# A nanobody against an Acidobacteriota toxin

The site on this toxin from Acidobacteriota mixes oily side chains, charged groups and backbone, spread over helices and a strand. A binder has to cover the oily surface while leaving the polar groups with partners, whether its own atoms or water.

Target sequence: MANSYKITEFAVSDLKEIWEYIAEFNSESASRTINELTEKFHLLANNPMLGRTEHDYIIGLRSFPYKKYVIYYFPTENGVEIYRVFHGARNIEDSFEDYFEGLKS

Starting nanobody: EVQLVESGGGLVQAGGSLRLSCAASGSISDSFVMRWYRQAPGKQRELVASIKDSGSISYVDSVKGRFTISRDNAENTLYLQMNSLKPEDTAVYYCWDFQITYQILQYWGQGTQVTVSS

The two are predicted to dock like this:
């Protein structure tokens, strides 16, 4: 079995928002940006430990920067699960608040 | 994986109509953007029409009012209704599908020839 990535529904929403933002200026550039991010998802699937650990936010979480984006992911048995893709480092604590609330219950 | 197969092309007189179909071997319910492109001999491939999962539609100016893009998720088929055809519309027409789901996937069809004679 080859290593692969999976994208959470949260990351799907993030990627659609990234596409829509860029597409207001150039829809071919929007698609190209998503393709570039996908190349990084493949890289991470084959090298799950490349990213920096982010245990302070979520146990097992890792981050990998690419251009103005940060890819948040979890290593898995068969690759990685892409959890979020943020533009820059903005609102990281607010963005993970629901996850932390779930753990406390 | 999804395969895209275009059909409905052919030879038609100027002023005529054709309806292109792009049949997908899998579900298009998760397709984020689907498009028709065309490529005339000796020219670069150009965008013709685009439809998003939201229902938002756009066209290149040269086909506005003459072409209509639509999709039928139940039949897994993308359509291009081409009316008032002109010789300048002669090209190979390609279907394209861009999916953002638990994976990011792109698919191209092999194309269907449209020839408009005067």
């Amino acid at each position: 079995m080859a290593n692969s990535y999976k994208i959470t529904e949260f990351a799907v929403s993030d990627l659609k928002e990234i596409w829509e933002y860029i597409a207001e200026f150039n829809s071919e550039s929007a698609s190209r940006t998503i393709n570039e991010l996908t190349e990084k998802f493949h890289l991470l699937a084959n090298n799950p430990m490349l990213g920096r650990t982010e245990h302070d936010y979520i146990i097992g979480l890792r981050s990998f920067p690419y251009k103005k984006y940060v890819i948040y992911y979890f290593p898995t048995e068969n690759g990685v699960e892409i959890y979020r893709v943020f533009h820059g480092a903005r609102n990281i604590e607010d963005s993970f608040e629901d996850y932390f609330e779930g753990l406390k219950s | 994986e999804v395969q895209l197969v275009e059909s409905g092309g052919g030879l038609v007189q100027a002023g005529g109509s054709l309806r292109l179909s792009c049949a997908a071997s899998g579900s298009i319910s998760d397709s984020f953007v689907m498009r028709w492109y065309r490529q005339a001999p000796g020219k670069q491939r150009e965008l013709v029409a685009s439809i998003k999962d939201s229902g938002s539609i756009s066209y290149v100016d040269s086909v506005k009012g003459r072409f209509t893009i639509s999709r039928d998720n139940a039949e897994n088929t993308l359509y291009l209704q081409m009316n008032s055809l002109k010789p300048e519309d002669t090209a190979v027409y390609y279907c394209w599908d861009f999916q953002i789901t638990y994976q990011i996937l792109q698919y191209w069809g092999q194309g269907t020839q449209v020839t408009v004679s005067s």

Residues are numbered sequentially along each chain, not by an antibody scheme. All structures and binding effects described here are computed, not measured. Each step is compared with the best design so far, initially the starting nanobody.

## 1. R35Y

The binder's Arg35, in CDR1, hydrogen-bonds to target Ser27 and forms a salt bridge with Glu28. If the budget covers only predicted improvements, does R35Y qualify?

Result: It does not; predicted binding goes down. The variant has no reliable modelled pose. Tyrosine lacks arginine's charge and flexible reach, which probably suit this polar patch.

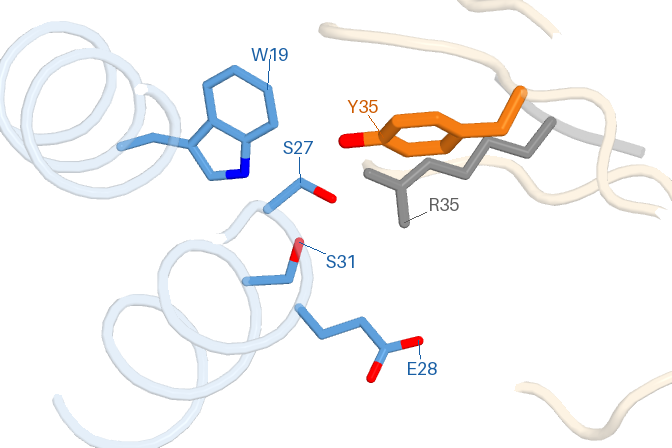
R35Y near target Trp19, Ser27, Glu28 and Ser31, with the old side chain gray, the new one orange and target residues blue. In every panel, a dashed line is a polar contact in that particular model; the description keeps to bonds found in a majority of the models.

## 2. F98Q

The binder's Phe98, in CDR3, rests against target Ile34. Would you regret ordering F98Q?

Result: Not really; predicted binding is about unchanged, and the starting design stays. Glutamine only grazes Ile34, which suggests that the ring's contact there brings little net benefit.

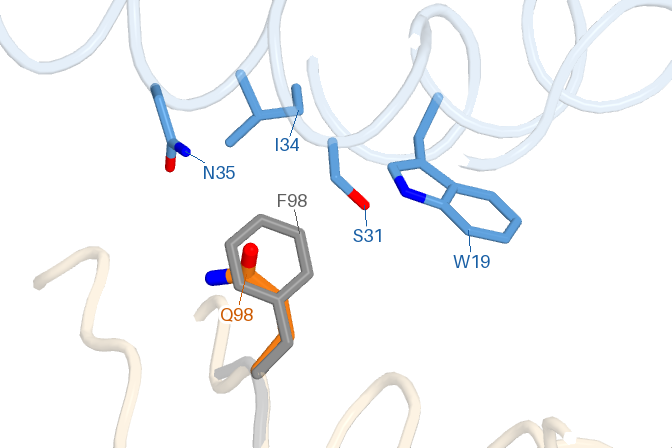
F98Q with target Trp19, Ser31, Ile34 and Asn35.

## 3. I104F

The binder's Ile104, in CDR3, sits among target Ile7, Leu15, Ile34, Thr38 and Phe41, while its backbone hydrogen-bonds to Tyr5. What happens to binding with I104F?

Result: It likely falls sharply. No dependable pose emerges. Phenylalanine is suitably oily, but its rigid ring may not fit a pocket enclosed by so many side chains.

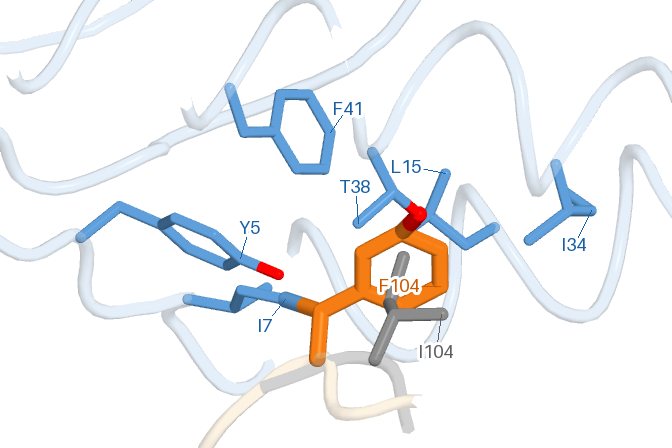
I104F among target Tyr5, Ile7, Leu15, Ile34, Thr38 and Phe41.

## 4. F32M

The binder's Phe32, in CDR1, lies against Lys16, Trp19 and Glu20 on a target helix. Is F32M expected to enhance or reduce affinity?

Result: It is expected to reduce it, and the binder's placement becomes uncertain. A flexible methionine probably covers the tryptophan and the neighbouring side-chain stems less well than a flat ring does.

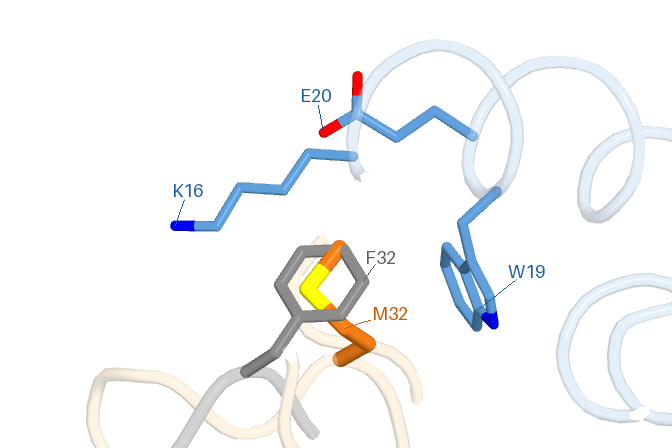
F32M beside target Lys16, Trp19 and Glu20.

## 5. I57T and Y102T

The binder's Ile57, in CDR2, has no steady contact with the target. Its Tyr102, in CDR3, makes a backbone-to-backbone hydrogen bond with target Ile7. Does combining I57T and Y102T give a better binder than the best design so far?

Result: Yes, it is predicted to be better, and both replacements are carried forward. Thr57 also makes no steady contact, and Thr102 keeps the backbone bond, so the contacts do not explain the gain. Threonine favors extended backbone, which might help beside the target's strand, but neither replacement can be credited alone.

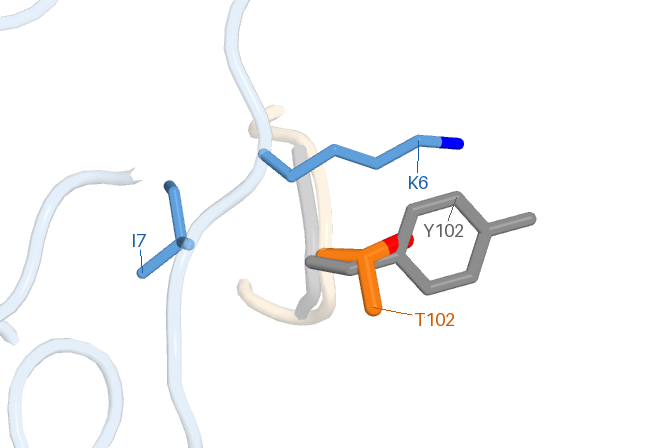
Y102T alongside target Lys6 and Ile7.

## 6. F32Y and D53Y

The binder's Phe32 covers target Lys16, Trp19 and Glu20, and its Asp53, in CDR2, forms a salt bridge with that same lysine. Do F32Y and D53Y together earn a place in a budget reserved for improvements?

Result: They do not; predicted binding drops steeply, leaving no trustworthy pose. Tyr53 cannot supply the salt bridge, and Tyr32 adds a hydroxyl that may not fit. Either or both could be responsible.

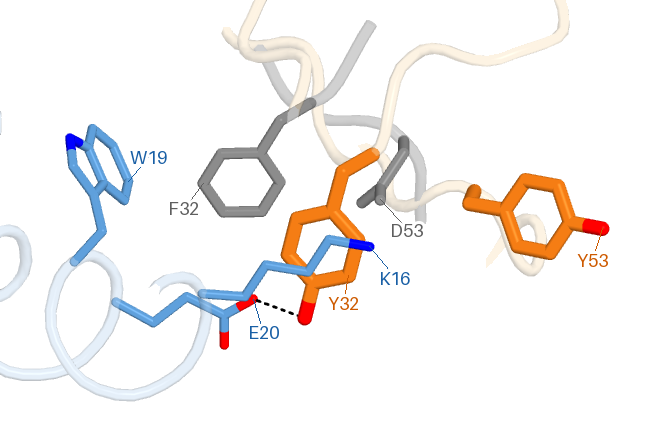
F32Y and D53Y near target Lys16, Trp19 and Glu20.

## 7. F32I

F32I puts a branched aliphatic group where the binder's ring meets target Lys16, Trp19 and Glu20. Is this an order you would regret?

Result: Probably; predicted binding gets much worse, and the model finds no convincing complex. Taken with methionine, this suggests that oiliness alone is not enough and that the ring's shape matters.

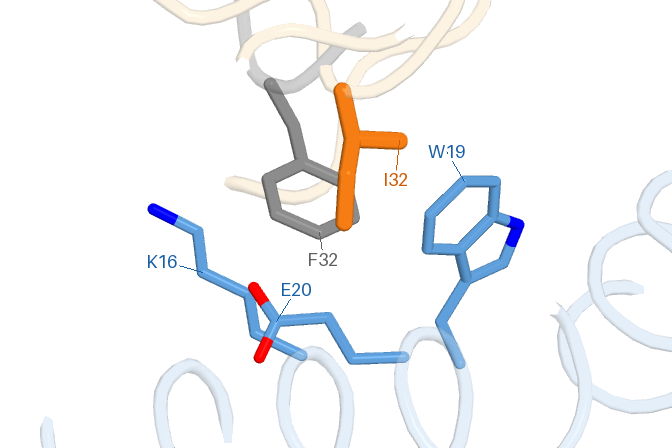
F32I with target Lys16, Trp19 and Glu20.

## 8. I100G

The binder's Ile100, in CDR3, nestles against target Val12, Leu15 and Lys16. How does binding respond to I100G?

Result: It likely goes far down, with no well-defined pose. Glycine has no side chain to cover this oily patch and may also loosen the loop.

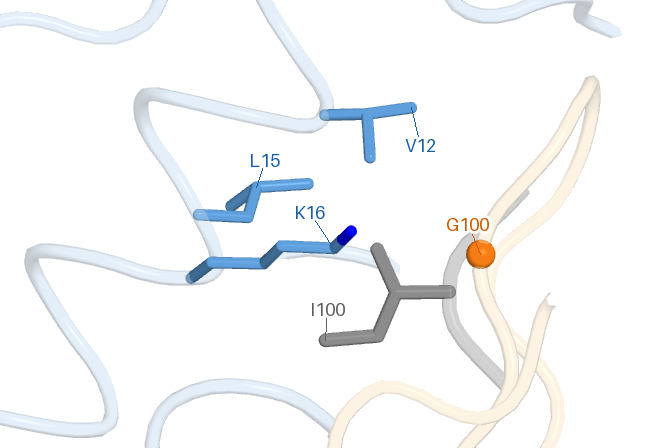
I100G facing target Val12, Leu15 and Lys16.

## 9. F32V and F98H

The binder's Phe32 touches target Lys16, Trp19 and Glu20, and its Phe98 touches target Ile34. Should F32V with F98H be affinity-enhancing or affinity-reducing?

Result: The pair is expected to be strongly reducing, and its pose is unresolved. Valine is a plausible cause, given how the similar isoleucine fares at position 32, but histidine's share cannot be separated.

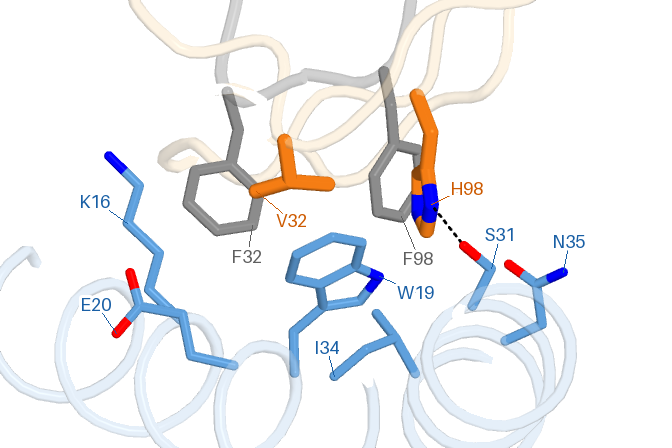
F32V and F98H with target Lys16, Trp19, Glu20, Ser31, Ile34 and Asn35.

## 10. K52W

The binder's Lys52, in CDR2, lies along target Glu20 and forms a salt bridge with it. Does K52W outdo the best design so far?

Result: No, it is predicted to be a much poorer binder, and it cannot be placed reliably. The bulky indole may crowd this spot and deprive the glutamate of a well-positioned polar partner.

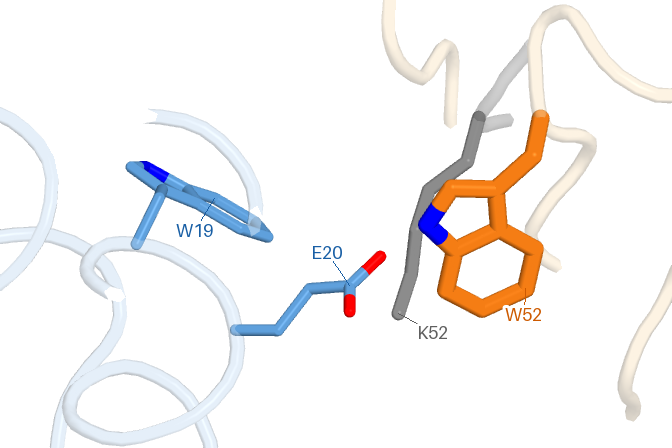
K52W near target Trp19 and Glu20.

## 11. F98L

F98L exchanges the binder's ring against target Ile34 for a smaller, branched hydrocarbon. With money only for improvements, does it qualify?

Result: It qualifies; predicted binding goes up greatly, and Leu98 is carried forward. Leucine contacts target Trp19 instead of Ile34, while the binder's Arg35 loses a hydrogen bond to target Ser27. A compact, oily side chain seems to settle against the tryptophan in a way that neither the ring nor polar glutamine does.

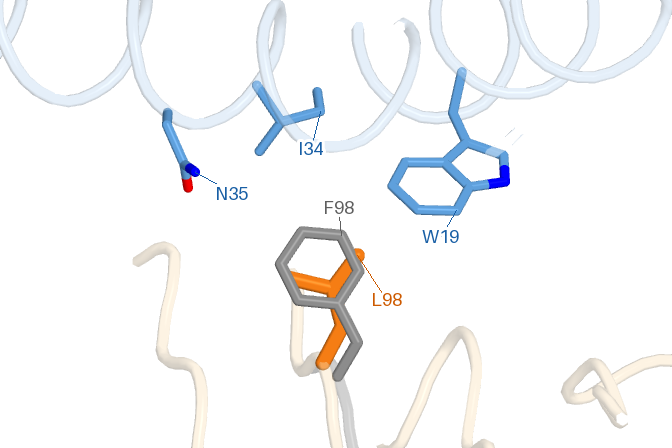
F98L among target Trp19, Ile34 and Asn35.

## 12. K52N

The binder's Lys52 still touches target Glu20 and pairs with its charge. Would ordering K52N be a cause for regret?

Result: No, it improves predicted binding, and Asn52 joins the best design so far. Asparagine hydrogen-bonds to Glu20, although the binder's framework Tyr37 loses its bond to target Glu28. A short polar side chain may serve Glu20 with less crowding than tryptophan and less loss of flexibility than lysine.

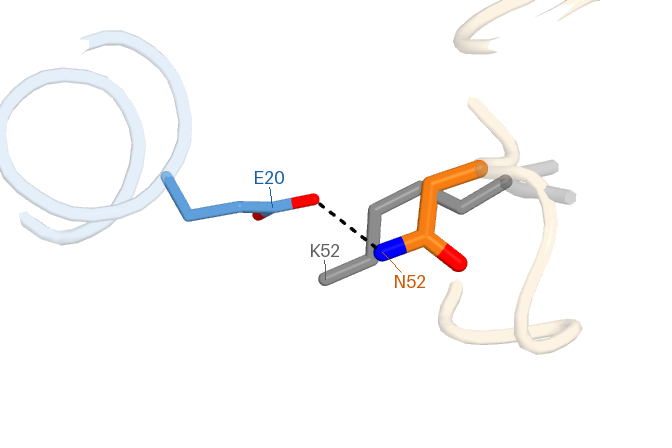
K52N beside target Glu20.

## 13. L98R

The binder's Leu98 leans on target Trp19. What becomes of binding with L98R?

Result: It likely goes down. Arginine gives up the Trp19 contact and hydrogen-bonds to target Asn35, while the binder's Gln106 loses its own bond to that residue. The variant appears to sacrifice an oily contact merely to swap one polar partner for another.

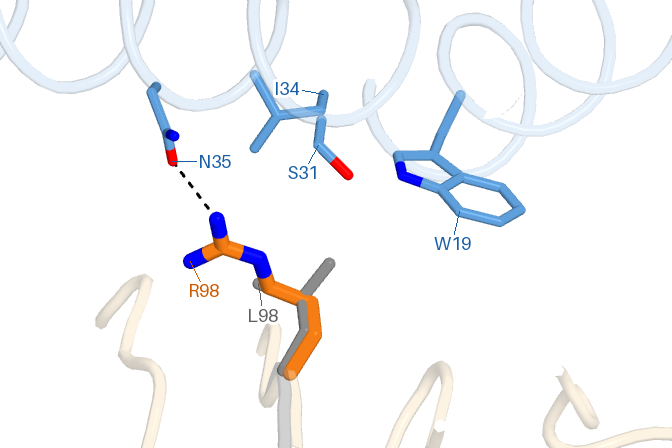
L98R with target Trp19, Ser31, Ile34 and Asn35.

## 14. L98F

L98F restores the original ring in place of the binder's leucine against target Trp19, now with Asn52 present. Is it expected to raise or lower affinity?

Result: It is expected to lower it. Phe98 touches both Trp19 and Ile34, the binder's Arg35 regains a hydrogen bond to target Ser27, and its Leu47 meets target Glu28. These added contacts do not explain the decline, though it agrees with step 11 in favoring leucine.

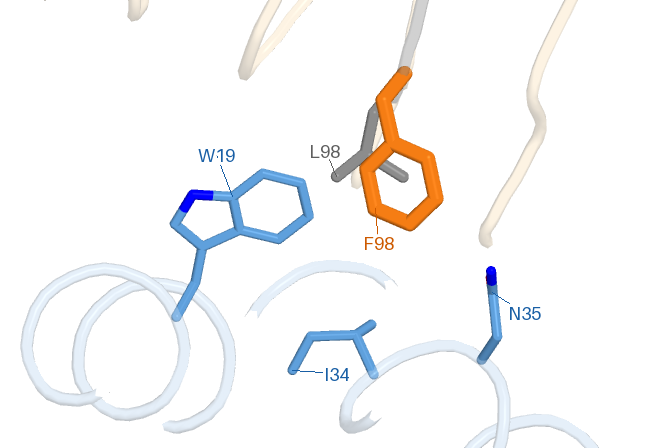
L98F near target Trp19, Ile34 and Asn35.

## 15. R35N

By now the binder's Arg35 lies against target Trp19 and hydrogen-bonds to Ser31 and the backbone of Ser27. Is the R35N version a better binder than the best design so far?

Result: No, it is predicted to be far poorer. Asparagine keeps only the Ser31 bond, and the pose shifts. The binder's Trp96 and Leu98 leave target Trp19, its Phe32 trades target Glu20 for Leu15 and Ile34, and its Leu47 meets target Ser27. Arginine's long reach probably helps hold the whole arrangement around Trp19.

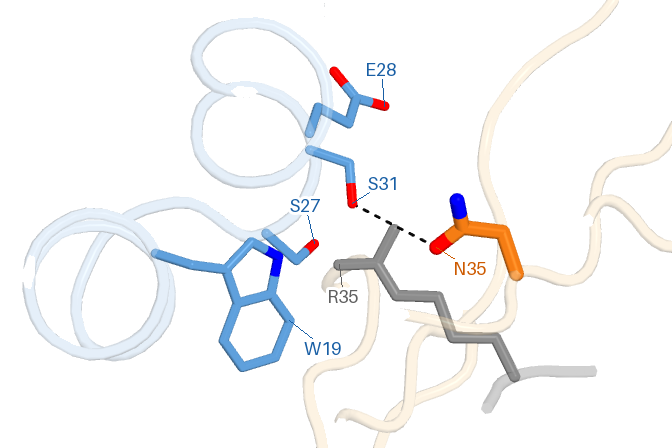
R35N with target Trp19, Ser27, Glu28 and Ser31.

## 16. I104L

The binder's Ile104 now contacts target Ile7, Leu15, Ile34 and Phe41, and its backbone still bonds to Tyr5. Does I104L make the cut if only improvements are funded?

Result: It does not; predicted binding declines. Leucine retains all these contacts and adds target Thr38, so lost contacts are not the cause. Isoleucine's branching close to the backbone may better suit the pocket or the loop's conformation.

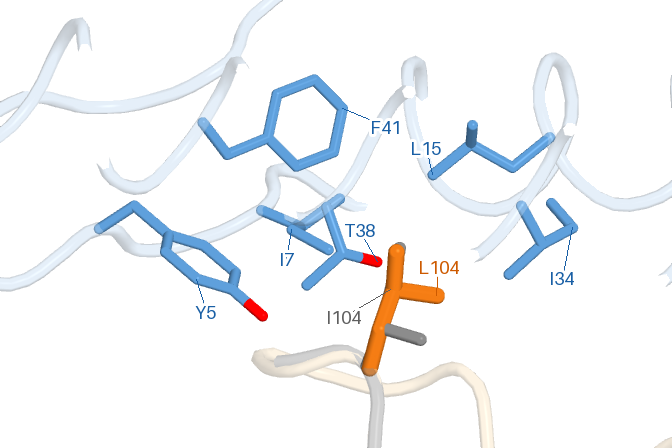
I104L among target Tyr5, Ile7, Leu15, Ile34, Thr38 and Phe41.

## 17. F32W

F32W enlarges the binder's ring over target Lys16, Trp19 and Glu20. Would you be sorry to have ordered it?

Result: Probably; predicted binding gets worse. Tryptophan touches the same residues, but the binder's Ile100 loses contact with target Leu15. The larger ring may nudge CDR3 out of place.

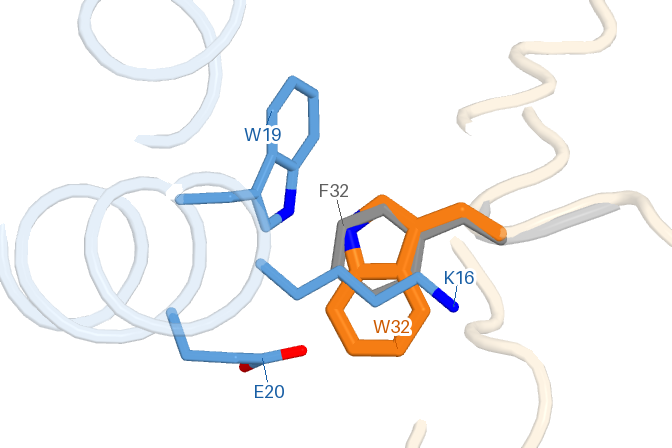
F32W against target Lys16, Trp19 and Glu20.

## 18. F32Y and I104T

The binder's Phe32 lies over target Lys16, Trp19 and Glu20. Its Ile104 fills the pocket of target Ile7, Leu15, Ile34 and Phe41, with a backbone bond to Tyr5. What happens to binding when F32Y and I104T are combined?

Result: It likely drops a long way, and no credible pose remains. Each replacement brings a hydroxyl to a nonpolar position, and burying threonine's in the pocket could be costly. Neither is tested alone, so the blame cannot be divided.

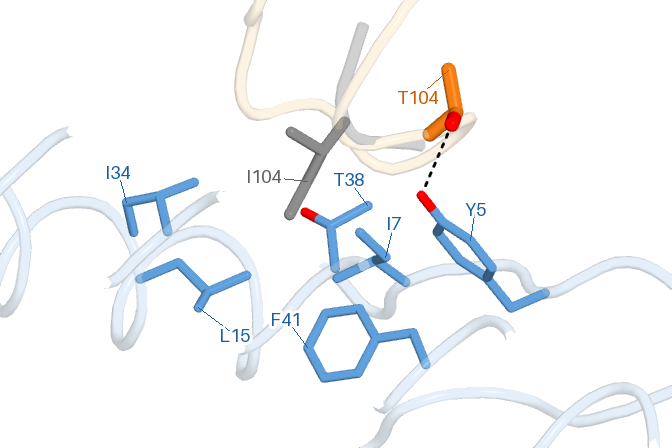
I104T with target Tyr5, Ile7, Leu15, Ile34, Thr38 and Phe41.

## What this target wants

The best design overall comes from step 12 and carries K52N, I57T, F98L and Y102T. It is predicted to bind far better than the starting nanobody, with a confidently modelled interface.

Final nanobody: EVQLVESGGGLVQAGGSLRLSCAASGSISDSFVMRWYRQAPGKQRELVASINDSGSTSYVDSVKGRFTISRDNAENTLYLQMNSLKPEDTAVYYCWDLQITTQILQYWGQGTQVTVSS

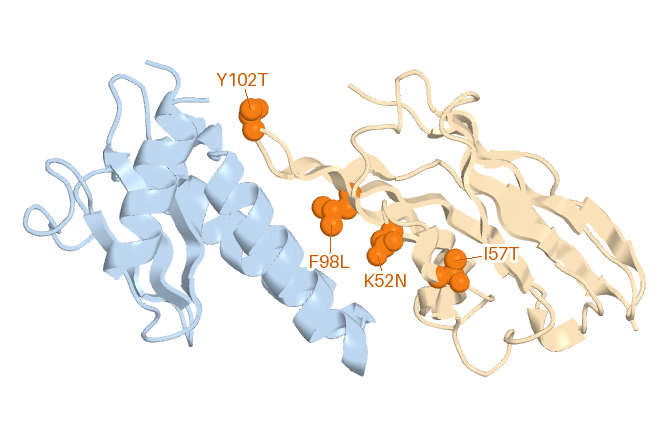
The final complex, with the target pale blue, the binder pale orange and side chains that differ from the start as orange spheres.

The predictions favor close-fitting cover for target Trp19, supplied by the binder's Phe32, Val33, Arg35, Trp96 and Leu98. Position 32 does best with phenylalanine, ahead of aliphatic side chains and the larger tryptophan. Position 98 prefers compact, oily leucine, and position 35 prefers arginine, which also reaches target Ser27 and Ser31.

Elsewhere in CDR3, they favor keeping Ile100 against target Val12, Leu15 and Lys16, and Ile104 in the pocket lined by target Ile7, Leu15, Ile34 and Phe41. The binder's residues 102 to 104 hydrogen-bond along the target's strand at Tyr5 and Ile7.

Among the polar contacts, a short asparagine at binder position 52 is favored for target Glu20. The binder's Asp53 pairs with target Lys16 and its Gln106 with target Asn35, though neither is tested alone.

The predictions argue against large rings at binder positions 35, 52 and 104, stripping the side chain from 100, and placing arginine at 98. They also warn against judging a replacement by added contacts, since Phe98 and Leu104 each touch more of the target yet are predicted to bind less well than Leu98 and Ile104.